Interviewer: A lysine projects from a helix of the Holliday junction resolvase of Helicobacter pullorum, in the patch our nanobody faces. The target sequence is: MKITIENVNPPSINHYWLGNGYHRYISKKGIEFKRLLALKAKEAGAKLSNEQIKMQIIWSYKGNRRRDIDNILKPILDGLEGVCYHNDTQITTLQVQKILGTKDKLEIIITKLI

The starting nanobody, numbered sequentially rather than by an antibody scheme, is: QVQLVETGGGLVQAGGSLRLSCAASGSTFSIFRMGWFRQAPGKEREFVATIHTVTDNTYYADSVKGRFTISRDNGKNMVYLQMHSLKPEDTAIYYCAASFSGRRLTLENANYWGQGTQVTVSS

Modelled complex:
Amino acid sequence: MKITIENVNPPSINHYWLGNGYHRYISKKGIEFKRLLALKAKEAGAKLSNEQIKMQIIWSYKGNRRRDIDNILKPILDGLEGVCYHNDTQITTLQVQKILGTKDKLEIIITKLI
Amino acid sequence: QVQLVETGGGLVQAGGSLRLSCAASGSTFSIFRMGWFRQAPGKEREFVATIHTVTDNTYYADSVKGRFTISRDNGKNMVYLQMHSLKPEDTAIYYCAASFSGRRLTLENANYWGQGTQVTVSS
Repeated sequence: MKITIENVNPPSINHYWLGNGYHRYISKKGIEFKRLLALKAKEAGAKLSNEQIKMQIIWSYKGNRRRDIDNILKPILDGLEGVCYHNDTQITTLQVQKILGTKDKLEIIITKLI
Repeated sequence: QVQLVETGGGLVQAGGSLRLSCAASGSTFSIFRMGWFRQAPGKEREFVATIHTVTDNTYYADSVKGRFTISRDNGKNMVYLQMHSLKPEDTAIYYCAASFSGRRLTLENANYWGQGTQVTVSS
């Protein structure tokens, strides 16, 4: 299964979770991304299962800002939880590529392993 | 910041049907899971059913599978539990719950709870 989202930059984990000392919650930008990701996964035919999975993430971005590859991982994994898998412990292989290009694009490939 | 109000509880004969409703208000855009738990007198609160608010993916406890159906009306911020083939052991207070997490709803990850509605199934 392949999820493709054009013209998107995943939020950084540094700005995804907010808190007030008692509770942790998702930022507004985080909520918007999570909803978009869930909708795109559904459109791509995502079905919830208990199977182990391999996930490949290809992040294409534009511009000259420094971009840490690991800052986008948790928002993406959180956004697919309950959509593509019950729990991220089902992910046994995670591959991530960061590619400088001319457009912002996110591609996520999920392969069921049995 | 999210309020949940259950309605539709009552007394019903064994084998009968009942529909529970949960109205959500407030900052509902942030909610990715809603569902139902129940608690019989002297027992722990237990999971019944859950629905993902974006994808409509559902999951049911084994004890209610095939008899209960969870659904929602996105335009009205409503979640429903349609109960069929009710048994005396279904007697409990039914609680609506909501979570920021898309993960299967649990007692630990539920962020909001309703006040509950009583369901009584007589034999």

How are mutations to this binder judged?

Designer: Every structure and binding change is computed, not measured, reflecting how a prediction rates each variant's interface. Each trial builds on the incumbent, the best design so far.

Interviewer: In CDR2, binder His52 rests against target Val83. With H52V, does the binder hold on any differently?

Designer: Yes, its predicted hold is far weaker. No reliable pose emerges, so I can only infer that valine fills histidine's space poorly.

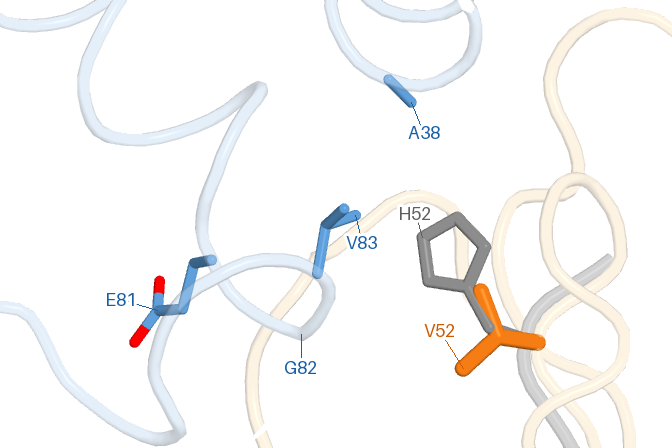
H52V near target Glu81 and Val83, with the old side chain gray, the new one orange and target residues blue. Here and below, any dashes link polar atoms that lie close in one sampled model; some don't hold up in repeat predictions, and the text doesn't count them.

Interviewer: The binder's Ile31, in CDR1, grazes target Arg35. Predict the consequence of I31N.

Designer: Probably much weaker engagement, with no dependable pose. So slight a contact doesn't explain that; perhaps isoleucine supports the loop's shape.

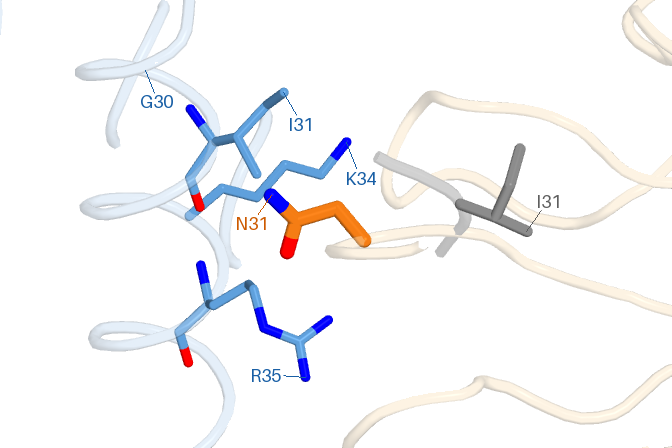
I31N, overlaid on the earlier pose, near target Ile31 and Arg35.

Interviewer: In CDR1, Phe29 lies against target Ile31 and Arg35. Gain, loss or no change from F29D?

Designer: A predicted gain, so F29D enters the incumbent. The ring's packing gives way to a backbone hydrogen bond with target Arg35, and aspartate's negative charge may suit that positive neighbour.

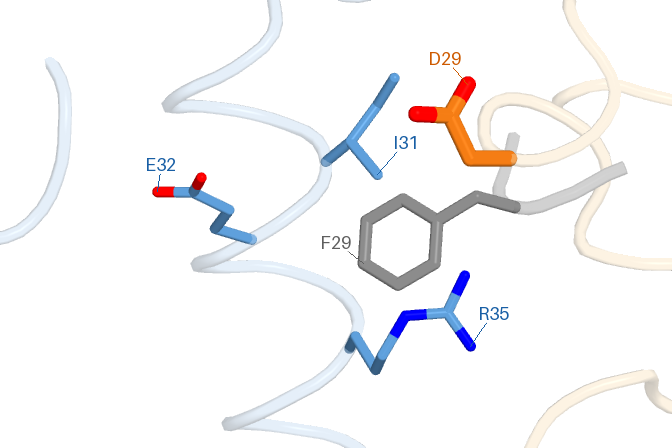
F29D beside target Ile31, Glu32 and Arg35.

Interviewer: Back to binder His52, against target Val83. H52W: keep or toss?

Designer: Toss; predicted binding worsens sharply. The binder cannot be placed with confidence, and the double ring may be too bulky here.

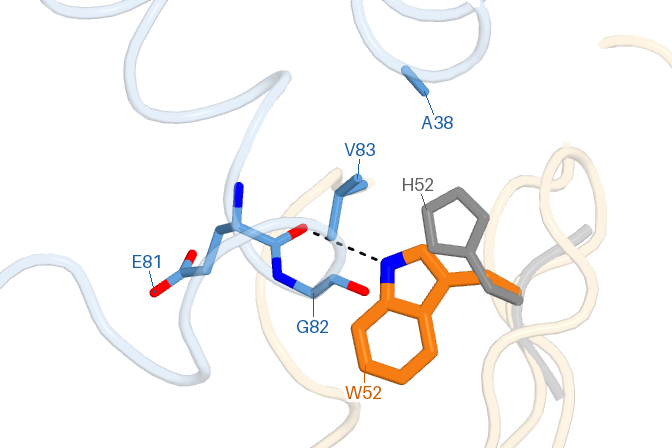
H52W near target Ala38, Gly82 and Val83.

Interviewer: CDR1's Phe32 nestles against target Ile31, Lys34 and Arg35. Suppose F32Q were present. Would this be a poorer binder?

Designer: Yes, far poorer in the prediction, with no settled pose. The ring probably covers the isoleucine and the hydrocarbon stems of lysine and arginine in a way polar glutamine cannot.

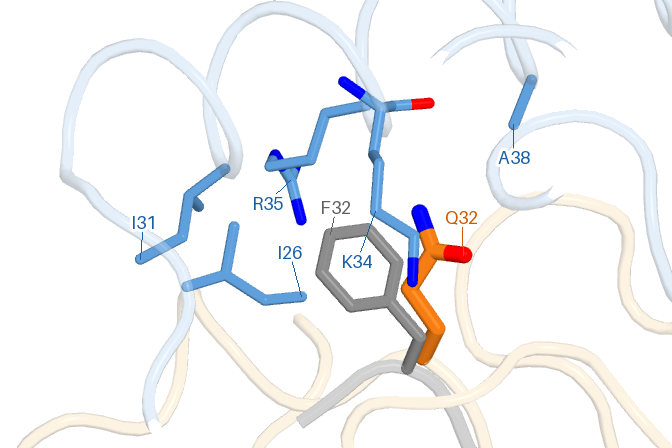
F32Q beside target Ile31, Lys34 and Arg35.

Interviewer: CDR2's Asn57 skims target Leu48, Gly82 and Val83, while CDR3's Gly102 skims target Lys34, Glu81 and Gly82. Does swapping in N57W and G102T change the hold?

Designer: Yes, the modelled hold is much weaker. Tryptophan meets target Ala46, Leu48 and Val83. Threonine leans on target Lys34 and hydrogen-bonds to the backbone of Asp78 and Glu81, but binder Phe100 loses its packing against target Tyr25. Added bulk may shift the loops, though neither mutation can be blamed alone.

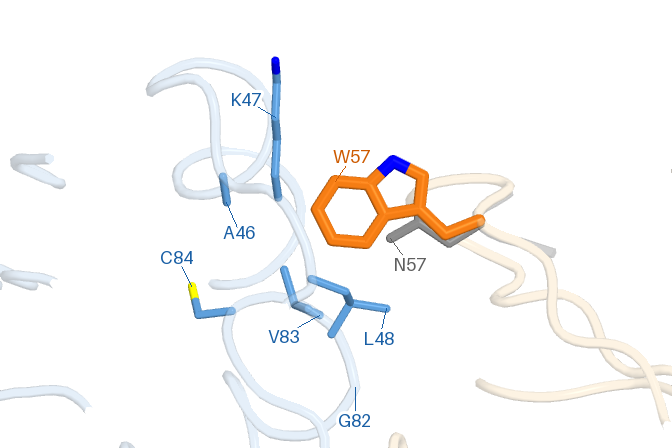
N57W near target Ala46, Leu48 and Val83.

Interviewer: CDR2's Thr55 sits against target Ala38, Lys42 and Val83, with a backbone hydrogen bond to Lys42. What do you predict for T55W plus G102Q, at that lightly touching glycine?

Designer: Probably far weaker engagement. Tryptophan contacts target Lys42, Ala46 and Val83; glutamine contacts target Lys34, Gly82 and Val83 and bonds to Gly79's backbone. Binder Tyr59 gains target Leu48, but binder His52 loses Val83, perhaps crowded out by the larger pair.

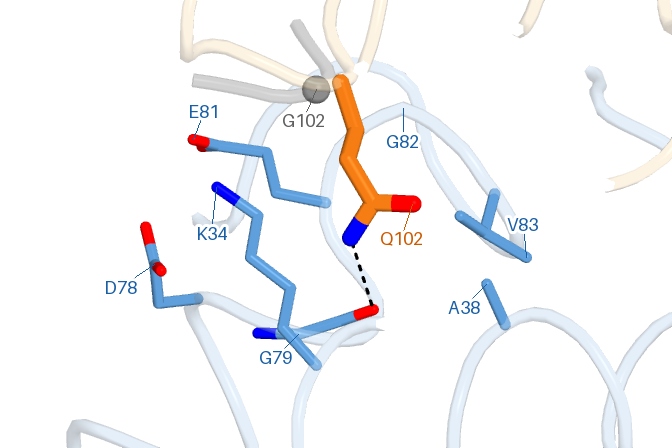
G102Q among target Lys34, Gly79, Gly82 and Val83.

Interviewer: Take binder Gly102 alone, brushing target Lys34, Glu81 and Gly82. Gain, loss or no change from G102Y?

Designer: A large predicted loss, without a trustworthy pose. There is probably no room for a ring.

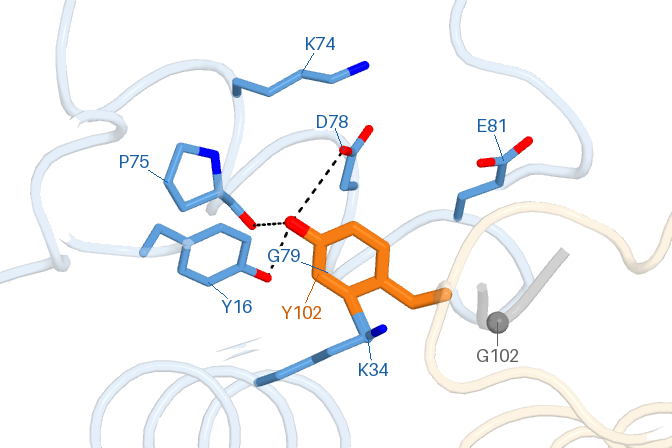
G102Y near target Lys34, Asp78 and Glu81.

Interviewer: Binder Phe32 covers target Ile31, Lys34 and Arg35, and CDR2's Val54 covers target Arg35, Ala38 and Leu39. F32Y with V54A: keep or toss?

Designer: Toss; computed binding falls steeply. Tyrosine contacts target Lys34 and Gly79, bonding to their backbones, while alanine scarcely reaches Ala38. Binder His52 gains contacts with target Glu81 and Gly82, and binder Arg103 nears the like-charged target Lys74. Lost nonpolar packing along the helix may be the cause, through either mutation or both.

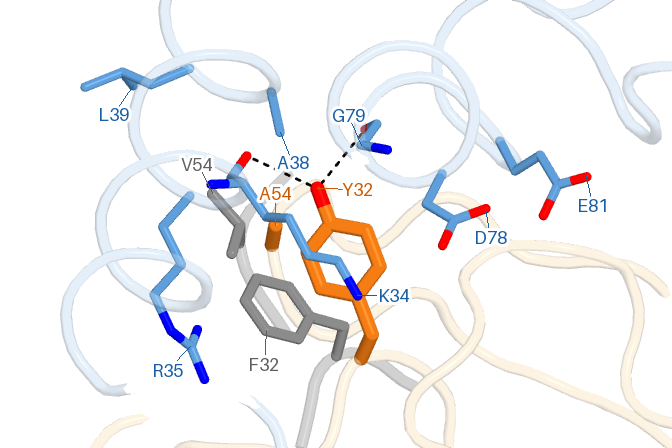
F32Y and V54A near target Lys34, Ala38 and Gly79.

Interviewer: Suppose F32K replaced that same ring on the target helix. Would the binder be poorer?

Designer: Yes, it is predicted to be much poorer, and its placement is uncertain. Lysine likely sacrifices packing while bringing positive charge toward target Lys34 and Arg35.

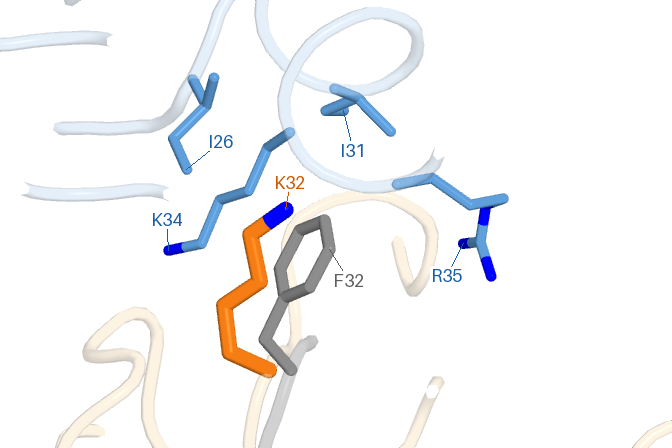
F32K, overlaid on the earlier pose, near target Lys34 and Arg35.

Interviewer: In the incumbent, CDR1's Arg33 just reaches target Gly82. With R33Y, is the hold any different?

Designer: Yes, the expected hold drops greatly. Tyrosine makes the same faint contact, so the contacts don't explain it.

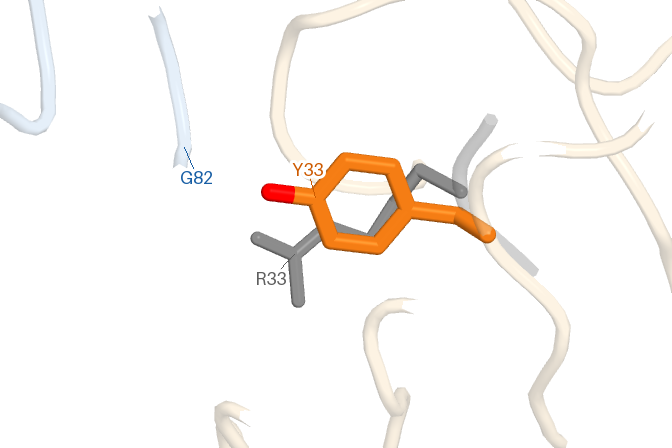
R33Y beside target Gly82.

Interviewer: Binder Gly102 grazes target Lys34, Glu81 and Gly82, and its CDR3 neighbour Arg103 presses against Glu81, forming a salt bridge. Predict the consequence of G102S with R103G.

Designer: Probably stronger engagement, and both join the incumbent. Serine hydrogen-bonds to target Lys34 and the backbone of Asp78 and Glu81. The new glycine only brushes target Glu81 and Gly82, so the salt bridge is gone. A small hydroxyl beside a flexible glycine may fit well, but the credit can't be divided.

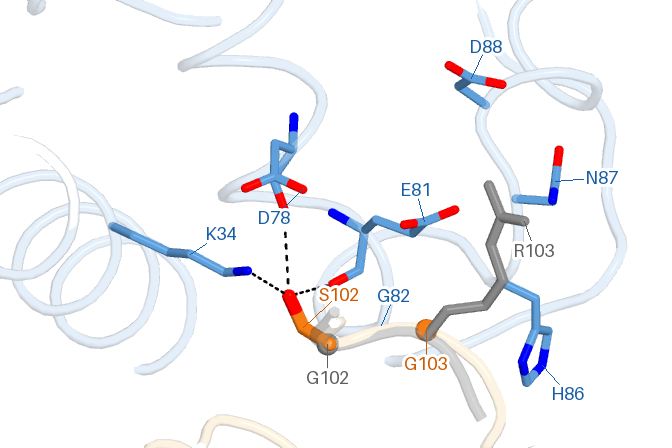
G102S and R103G near target Lys34, Asp78 and Glu81.

Interviewer: CDR3's Arg104 lies against target His86 and hydrogen-bonds to it. Gain, loss or no change from R104H?

Designer: Essentially no predicted change, so the incumbent stays. Histidine hardly meets target His86, suggesting that the original contact contributes little.

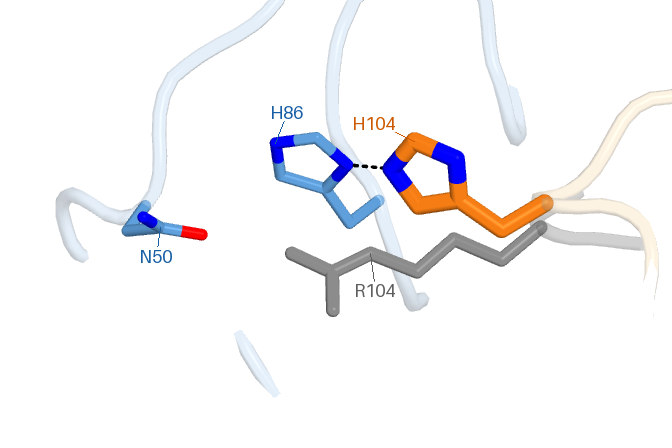
R104H near target Asn50 and His86.

Interviewer: Binder His52 still leans on target Val83. H52S: keep or toss?

Designer: Toss; modelled binding is far worse. Serine makes no consistent contact, and binder Arg33 loses its bond to target Gly82's backbone, although binder Asn57 gains one to target Lys42. With smaller and larger replacements failing, histidine's size and shape seem to matter.

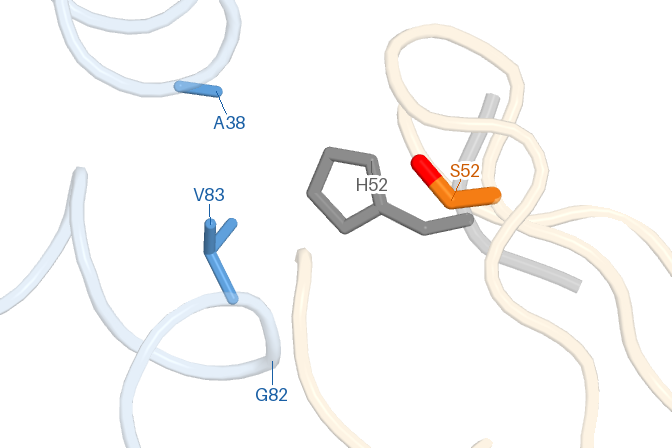
H52S near target Ala38, Gly82 and Val83.

Interviewer: Suppose F32Q were made in this newer incumbent, where the ring still meets target Ile31, Lys34 and Arg35. A poorer binder?

Designer: Yes, again far poorer by prediction, with no convincing pose. The CDR3 changes apparently cannot stand in for the ring.

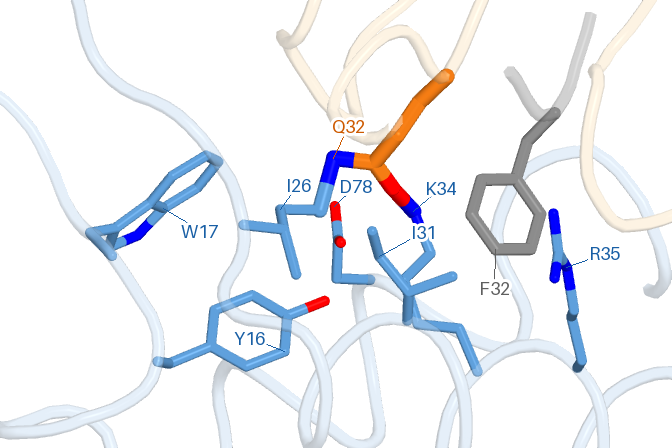
F32Q among target Ile26, Ile31, Lys34 and Arg35.

Interviewer: CDR2's Tyr59 lightly touches target His86. If we swap in Y59Q, does the hold change?

Designer: Yes, it is predicted to hold better, and this becomes the incumbent. Glutamine only skims target Leu48 and His86, which leaves the gain unexplained.

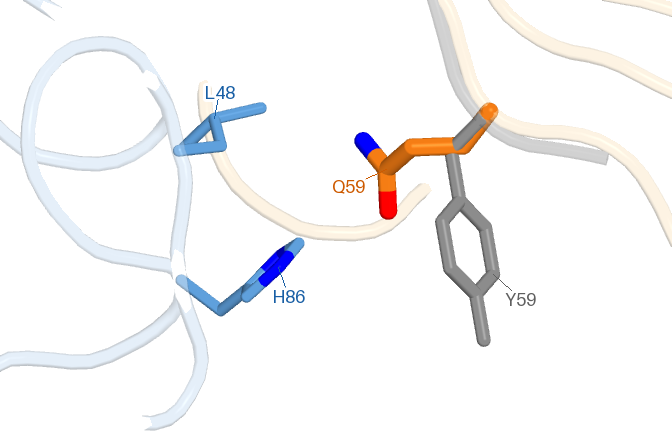
Y59Q near target Leu48 and His86.

Interviewer: CDR1's Ser30 grazes target Ile31, and CDR3's Phe100 makes a backbone hydrogen bond to target Lys34. What do you predict for S30G with F100L?

Designer: Probably about the same engagement, so neither is kept. Glycine still grazes target Ile31, leucine brushes target Arg24, Tyr25, Ile26 and Lys34, and binder Ser102 picks up a bond to target Glu81's backbone. Both positions may be tolerant, unless the effects cancel.

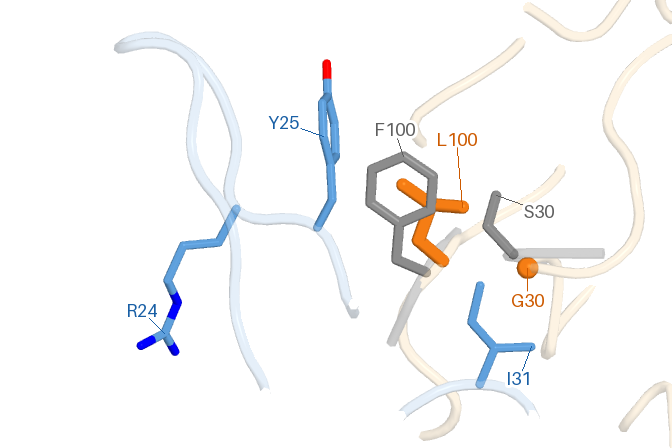
F100L and S30G near target Arg24, Tyr25 and Ile31.

Interviewer: Binder Ser102 hydrogen-bonds to target Lys34. Gain, loss or no change from S102V?

Designer: A large computed loss, with no reliable placement. Valine lacks the hydroxyl, and its branched side chain probably crowds a tight space.

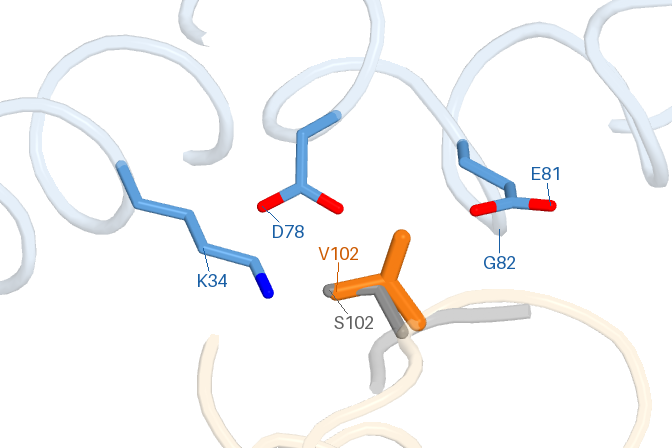
S102V near target Lys34, Asp78 and Glu81.

Interviewer: Which design comes out best?

Designer: The one carrying F29D, Y59Q, G102S and R103G. It is predicted to bind far better than the start, with a confidently modelled interface. Its sequence is: QVQLVETGGGLVQAGGSLRLSCAASGSTDSIFRMGWFRQAPGKEREFVATIHTVTDNTQYADSVKGRFTISRDNGKNMVYLQMHSLKPEDTAIYYCAASFSSGRLTLENANYWGQGTQVTVSS

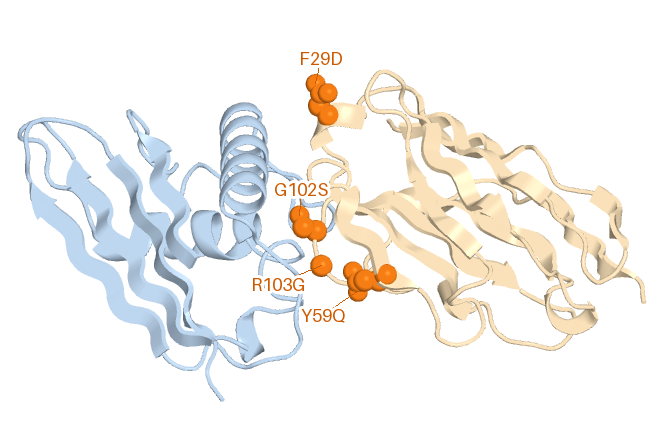
The final complex, with the target pale blue, the binder pale orange and the changed side chains as orange spheres.

Interviewer: So what does this target want from a binder?

Designer: The predictions favor nonpolar cover for its helix: binder Phe32 over target Ile31, Lys34 and Arg35, with binder Val54 and Thr55 continuing along target Ala38, Leu39 and Lys42. At the target's Gly82 and Val83 loop, they favor keeping binder Arg33 and His52. Elsewhere in the binder, they prefer a small, polar serine at 102 paired with glycine at 103, aspartate at 29, isoleucine at 31 and glutamine at 59. Positions 30, 100 and 104 look more forgiving. They argue against polar or charged replacements at 32, resizing 52, and branched or bulky side chains at 102, beside the target's Lys34.